Interviewer: The starting design is an 83-residue minibinder against the phosphohistidine phosphatase SixA from Myxococcota.

The target is: MIVFLVRHGHAVDEAPGAPDHARYLTAEGRAAARALALRLSWIDCWPDRVWTSPLTRAIQTAELVVAGLSWGGVIEAVPALAPDGDVRGVAARIRELDAGAQVVVVGHEPALSGLGAVLTARPDFPALRKAQAARLDDVAALRQEGRGPMELQWTFGFADDAATPHV

The binder starts as: MSFFPIGFKPTSNPEKAKELDEEGEKFGELEDLMEKVFKGEKLTEEEKKKVYDFLAKNSKKFSKNSYIITGMFLSRIFQLDEN

The predicted pose of the binder on its target:
């Protein structure tokens, strides 16, 4: 099993008359999400599922990612990926997928680092920057040796960051 | 509202799909603008303002199902602006 955690790109600030759920990506946020998607298309990112928070900025990021991957599947909105969502419920749903599944999960901080902490059994899982991705592997599942805690393989993003190997 | 964007599944759960249809009735005021957008027509800045004024006015009536509807709609609006 492989999970890609993706934090949404930079979005406009909340303003009077603009509810938080409807904050949309800036031009910079869209450019960073496209750059991320292009890099994912050149590595081992072949998703079976693309899940997103229902918030506008997350949906936009997910759509830019699938466009850059030339992915022909259907994005699913998952309410539990909202900022106040059920992180443990999302982790359980991921664990119910086939051992060979690849999943892209688009969401928010701190929920994504909380999800990463649950999936890896590591409470110190790093926070993601906007338009940054983290790859998690269930190495036991990939070896057909049952299931185990996932392992963080790398993080990278295109806001202002180069790809950073995980230690 | 009878139009969801092609390539987006609001849910695979039949009970959740029914809840989304019921939630869609709250968006009747925007129906004409939603039809324009899902047919591929750009909105004017005035029309986008009407959308955001409606969302602000009705935000306390919204659930996470409302966010799915607004997210698909707004994402399509901004996608069209880039084309």

How does it sit?

Designer: Every structure and binding effect here is a computed estimate, plausible but unmeasured. Binder F8 and K9 lay a loop along target V74 to A77, while the second helix, including Y52 and A56, meets target G17 to Y24. The third helix runs from K64, paired with target D84, through Y67, L74 and F78, to E82, paired with target R30 and R34.

Interviewer: Classify the effect of binder swaps P10I, L55F and F78A on binding: increased, decreased or unchanged.

Designer: Greatly decreased, the prediction says. Originally P10 grazes target A77, L55 rests on target P19, and F78 meets target Y24. The variant has no reliable placement. Losing the aromatic contact may matter, but the swaps cannot be separated. The start remains the incumbent, our best so far and the base for the next step.

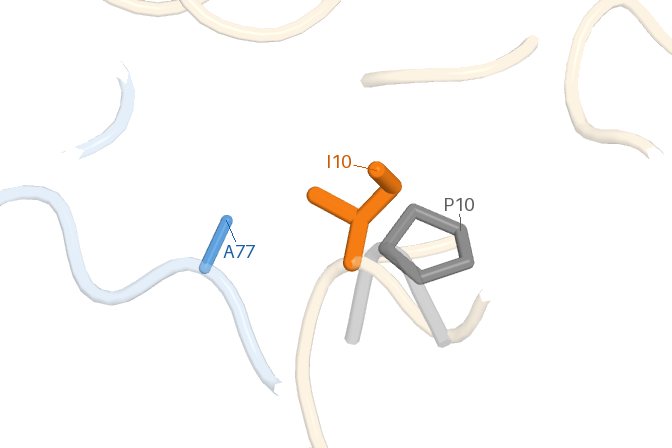
Binder P10I beside target A77, with the old side chain gray, the new one orange and target residues blue. In every panel, a dashed line is a polar contact in that particular model; a bond that most other predictions lack is treated as absent in the text.

Interviewer: Choose a label for K16G: beneficial, detrimental or neutral.

Designer: Beneficial for predicted binding, so it becomes the incumbent. Neither residue at this first-helix position steadily touches the target. Elsewhere, binder S59 and T70 engage target H21, and binder F8 trades target A77 for E63. No direct contact explains the gain.

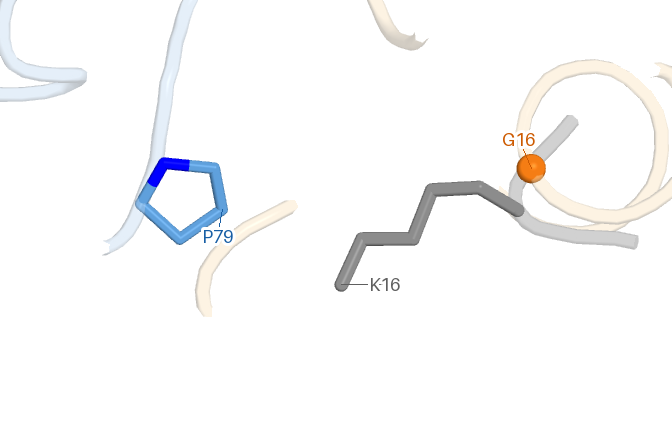
Binder K16G, with target P79.

Interviewer: How does K64S look for binding?

Designer: Poor; modelled binding weakens, and the incumbent stays. Lysine's long carbon chain lies against target P79, which serine hardly reaches, so length probably helps. Binder Q79 also loses its hydrogen bond to target E63.

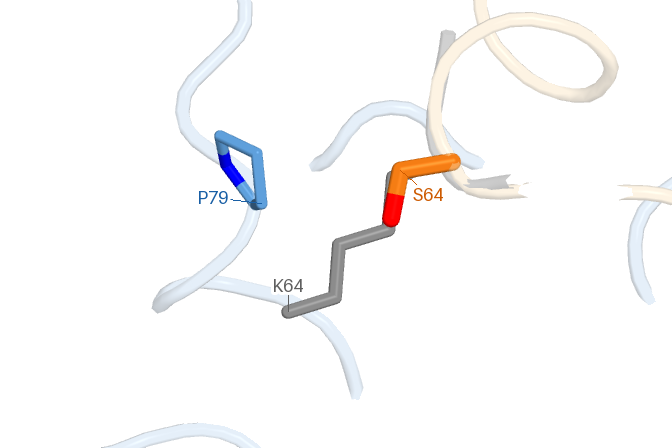
Binder K64S beside target P79.

Interviewer: Do S12D, Y52E and F78A increase binding, decrease it or leave it unchanged?

Designer: They sharply decrease it in the prediction and are dropped. S12 has no steady contact, but Y52 and F78 both lean on target Y24. Removing both rings plausibly strips that patch of cover, though the resulting pose is too uncertain to check.

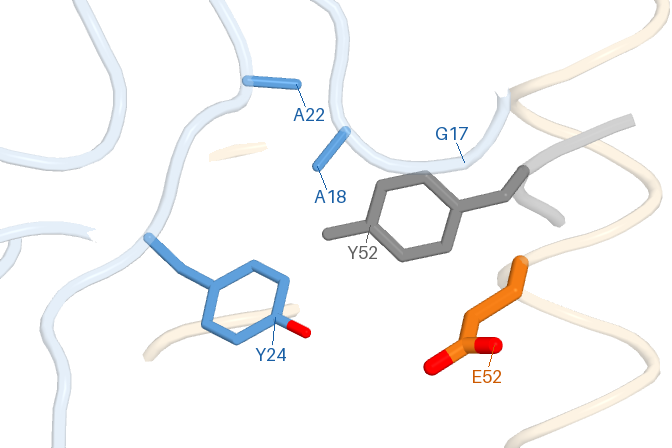
Binder Y52E with target G17, A18, A22 and Y24.

Interviewer: Which label fits Y52R, A56R and L74M?

Designer: Strongly detrimental to expected binding, with no trustworthy pose. In the incumbent, which stays, Y52 meets target Y24, A56 sits against target G17, and L74 touches target A22 and T56. Arginine could crowd alanine's spot, but no swap can be singled out.

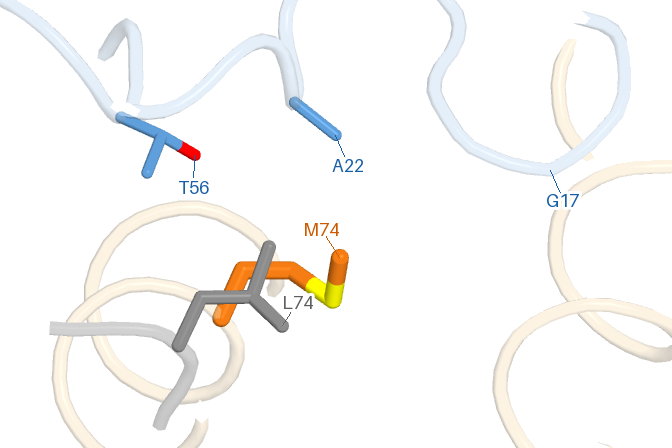
Binder L74M with target G17, A22 and T56.

Interviewer: How does A56S look on its own?

Designer: Unfavorable; computed binding falls, so alanine stays. Serine leaves target G17 for target P16 and hydrogen-bonds to its backbone. Meanwhile binder S59 loses its bond to target H21, and binder F8 leaves target E63. The new polar contacts apparently fail to repay those losses.

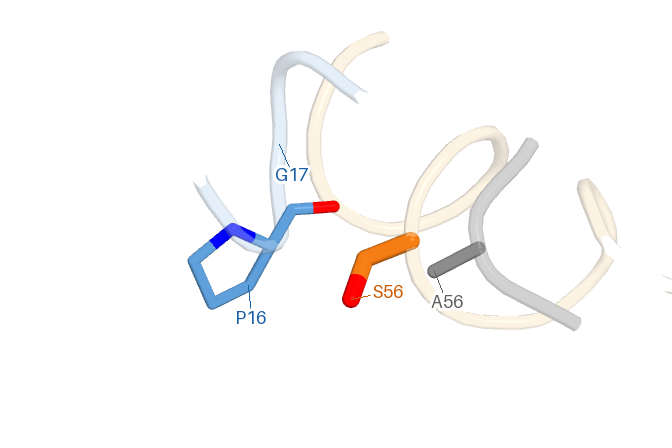
Binder A56S beside target P16 and G17.

Interviewer: How would you classify the effect of Y67N?

Designer: Predicted binding is much decreased, and we keep tyrosine. Its ring spans target H21, P54 and L55, whereas asparagine retains only H21, adding a hydrogen bond. Contacts elsewhere rearrange, including a new salt bridge from binder R76 to target E63, but the ring's broad coverage seems worth more.

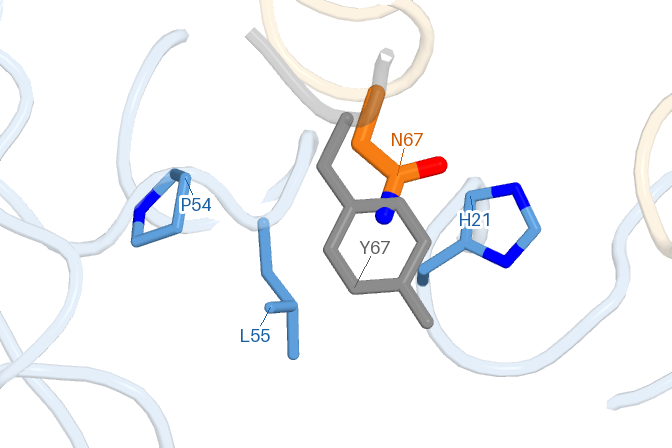
Binder Y67N with target H21, P54 and L55.

Interviewer: Is E82Q beneficial, detrimental or neutral?

Designer: Highly detrimental, as modelled, so glutamate stays. It forms salt bridges with target R30 and R34. Glutamine still touches R30 and hydrogen-bonds to R34, but is uncharged. Since the two side chains are nearly the same size, negative charge is probably what these arginines favor.

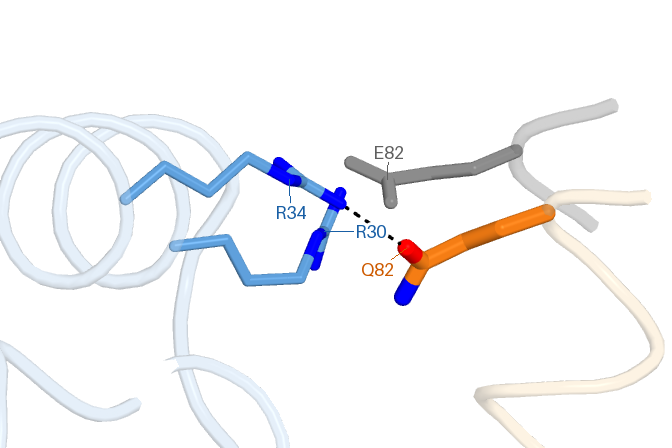
Binder E82Q beside target R30 and R34.

Interviewer: What is the outlook for L74R?

Designer: Very poor; expected binding drops steeply, and the swap is discarded. Leucine nestles against target A22 and T56, while the arginine variant finds no convincing placement. A long, charged side chain likely fits badly against those small residues.

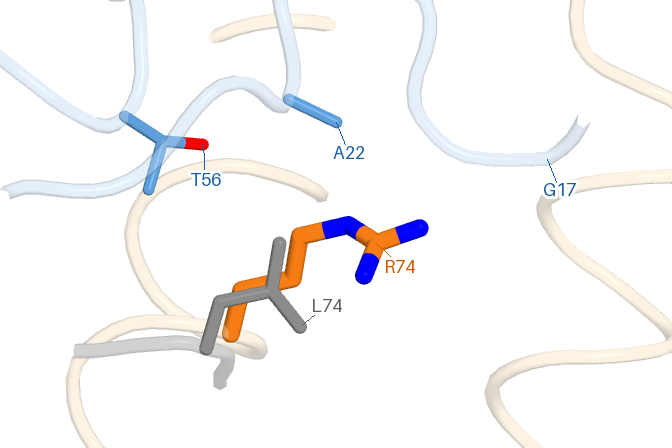
Binder L74R with target G17, A22 and T56.

Interviewer: Classify S12D, A56K and Y67F together.

Designer: A large decrease in computed binding, so the incumbent holds. S12 has no stable partner, A56 adjoins target G17, and Y67 covers target H21, P54 and L55. The new contacts cannot be placed with confidence. Lysine may be too bulky, and this step cannot tell us whether tyrosine's hydroxyl matters.

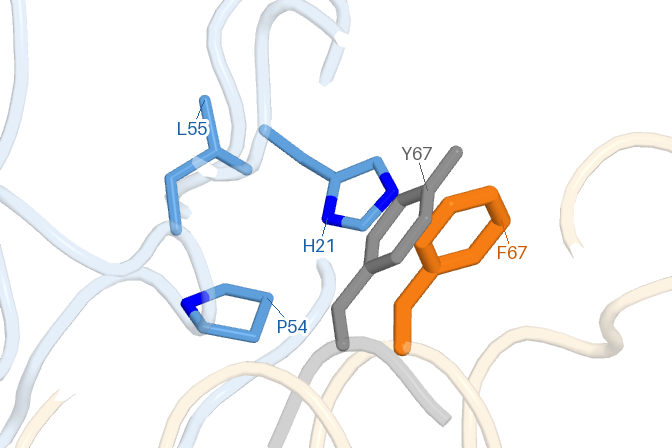
Binder Y67F with target H21, P54 and L55.

Interviewer: What label does I68A get?

Designer: Beneficial in the prediction, giving a new incumbent. Isoleucine touches target P54 and A77. Alanine keeps only P54, which binder K64 now reaches too. A smaller side chain may let the third helix settle more comfortably, and alanine also favors helices.

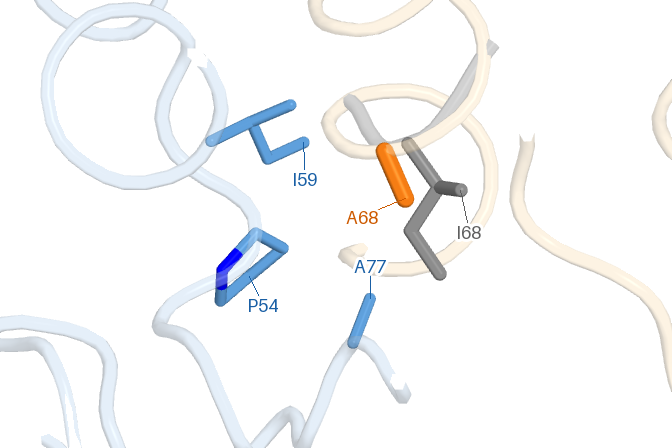
Binder I68A with target P54, I59 and A77.

Interviewer: How does E82Y look?

Designer: Very poor; predicted binding deteriorates markedly, and glutamate stays again. Tyrosine lies against target R30 and hydrogen-bonds to it, but the salt bridges to R30 and R34 vanish. Binder K64 also slips off target P54 and P79. As with glutamine, a neutral hydrogen bond seems a weak substitute for charge.

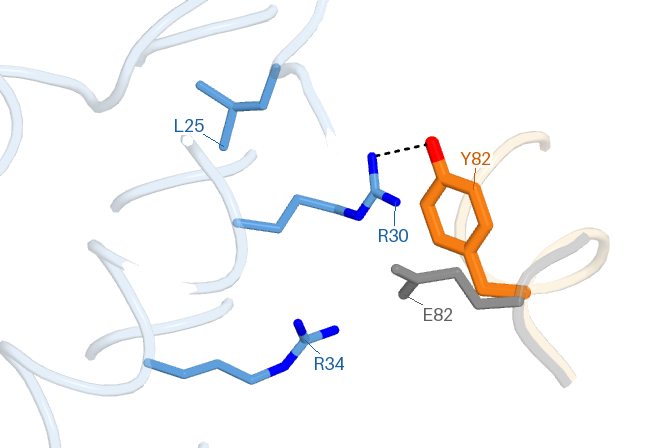
Binder E82Y with target L25, R30 and R34.

Interviewer: Does binding rise, fall or hold with P10I, G16K and E31K?

Designer: It is predicted to rise, and all three swaps enter the incumbent. Where P10 has no steady contact, I10 makes a backbone hydrogen bond with target A77. The restored K16 brushes target E76, and position 31 has no lasting contact either way. Binder T11 and S12 gain hydrogen bonds to target E76, and binder M72 meets target I59.

Replacing proline frees a backbone NH and may help the loop align, though no variant isolates that. P10I also appears in the first step, with different companions and the opposite outcome.

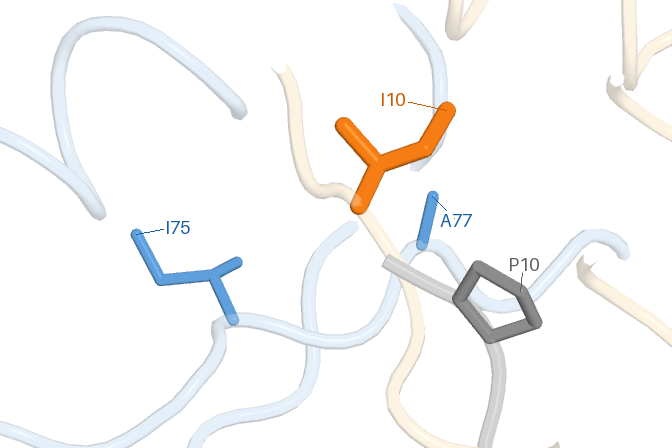
Binder P10I with target I75 and A77, the old binder laid onto the new pose.

Interviewer: Pick a label for T11V, S12I and K64W.

Designer: Detrimental to modelled binding, so none is kept. V11 gains backbone bonds to target I75 and A77, but positions 11 and 12 lose their bonds to target E76, and I10 loses its bond to target A77. Tryptophan covers target P54, P79 and A82 as lysine does, without lysine's salt bridge to target D84. Any of these polar losses could contribute.

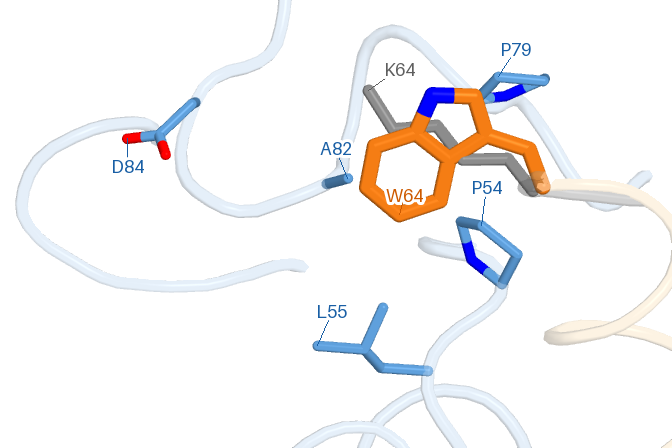
Binder K64W with target P54, L55, P79, A82 and D84.

Interviewer: How do Y52Q, F62R and F78M look?

Designer: Very unfavorable for expected binding, and the incumbent stands. Q52 gives up target Y24 and only skims target P16 and G17. R62 hydrogen-bonds to target H21 where phenylalanine rests against it, and M78 still touches target Y24. The binder shifts, losing loop bonds to target E76 and A77. The rings may collectively hold it in register.

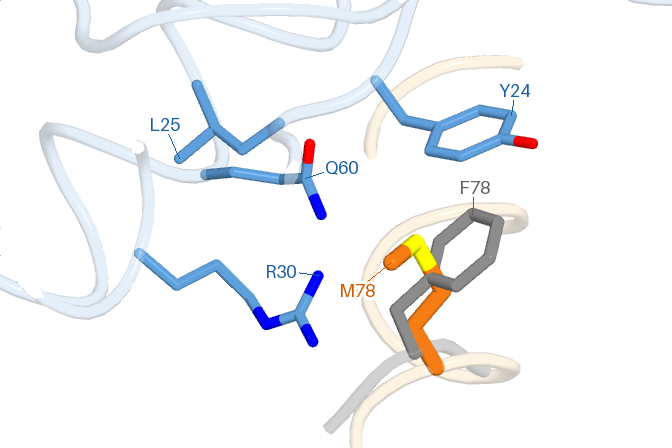
Binder F78M with target Y24, L25, R30 and Q60.

Interviewer: Classify the effect of T11I.

Designer: Computed binding is decreased, so threonine stays. Its hydrogen bond to target E76 gives way to simple packing and a backbone bond with target A77. The pose moves, and binder I10 and S12 lose their hydrogen bonds. As valine also loses the E76 bond, a small polar residue appears preferable.

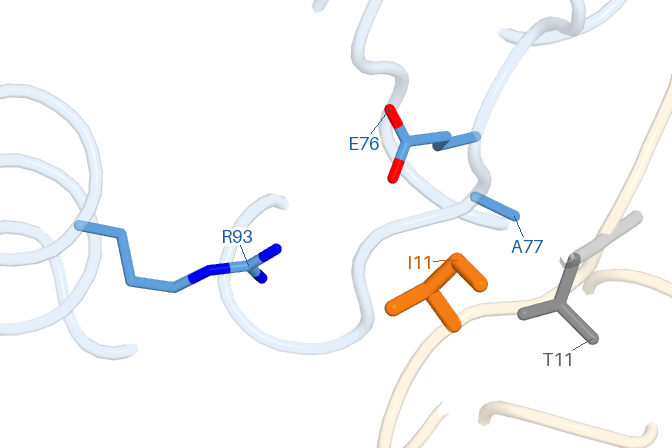
Binder T11I with target E76, A77 and R93, the old binder laid onto the new pose.

Interviewer: Is Y67L beneficial, detrimental or neutral?

Designer: Severely detrimental in the prediction, and it is not kept. Like asparagine, leucine reaches target H21 but misses P54 and L55. The binder loop also loses its bonds to target E76 and A77. Hydrophobicity alone seems insufficient without tyrosine's reach.

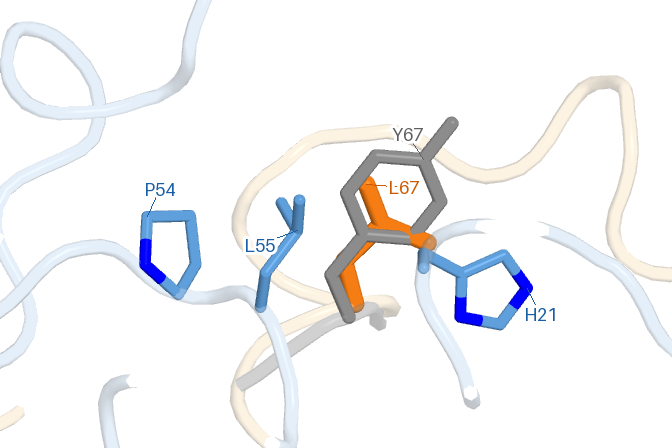
Binder Y67L with target H21, P54 and L55.

Interviewer: Which design ranks best overall?

Designer: The incumbent from step thirteen: MSFFPIGFKITSNPEKAKELDEEGEKFGELKDLMEKVFKGEKLTEEEKKKVYDFLAKNSKKFSKNSYAITGMFLSRIFQLDEN

It differs from the start by P10I, E31K and I68A, with position 16 back to lysine. Its predicted binding is far better than the start's, and its interface is confidently modelled.

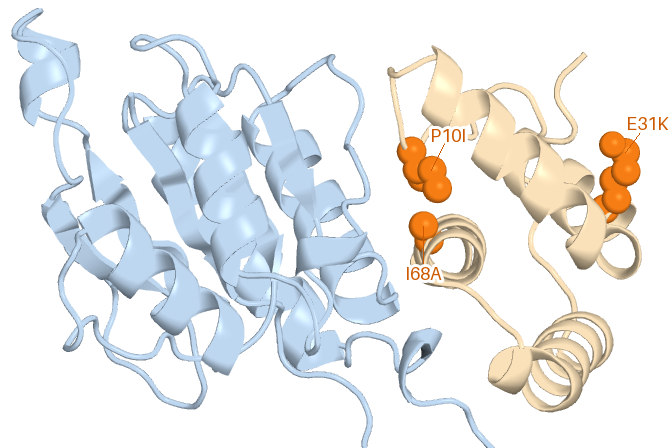
The final complex, with the target pale blue, the binder pale orange and the side chains that differ from the start as orange spheres.

Interviewer: What does this target want from a binder?

Designer: The predictions most clearly favor a negative charge at binder 82 for target R30 and R34, tyrosine's broad ring at 67 across target H21, P54 and L55, and a nonpolar leucine at 74 against target A22 and T56. They prefer small alanines at 56 and 68, and a long, positive lysine at 64 reaching target P79 and D84. In the loop, they favor polar threonine at 11 for target E76.

Combined swaps give less direct support for aromatics at 52 and 78 around target Y24 and at 62 against target H21, and for a backbone at 10 that can pair with target A77. The predictions argue against neutralizing 82, shortening 64 or 67, putting arginine at 74, or trading close packing for an extra hydrogen bond.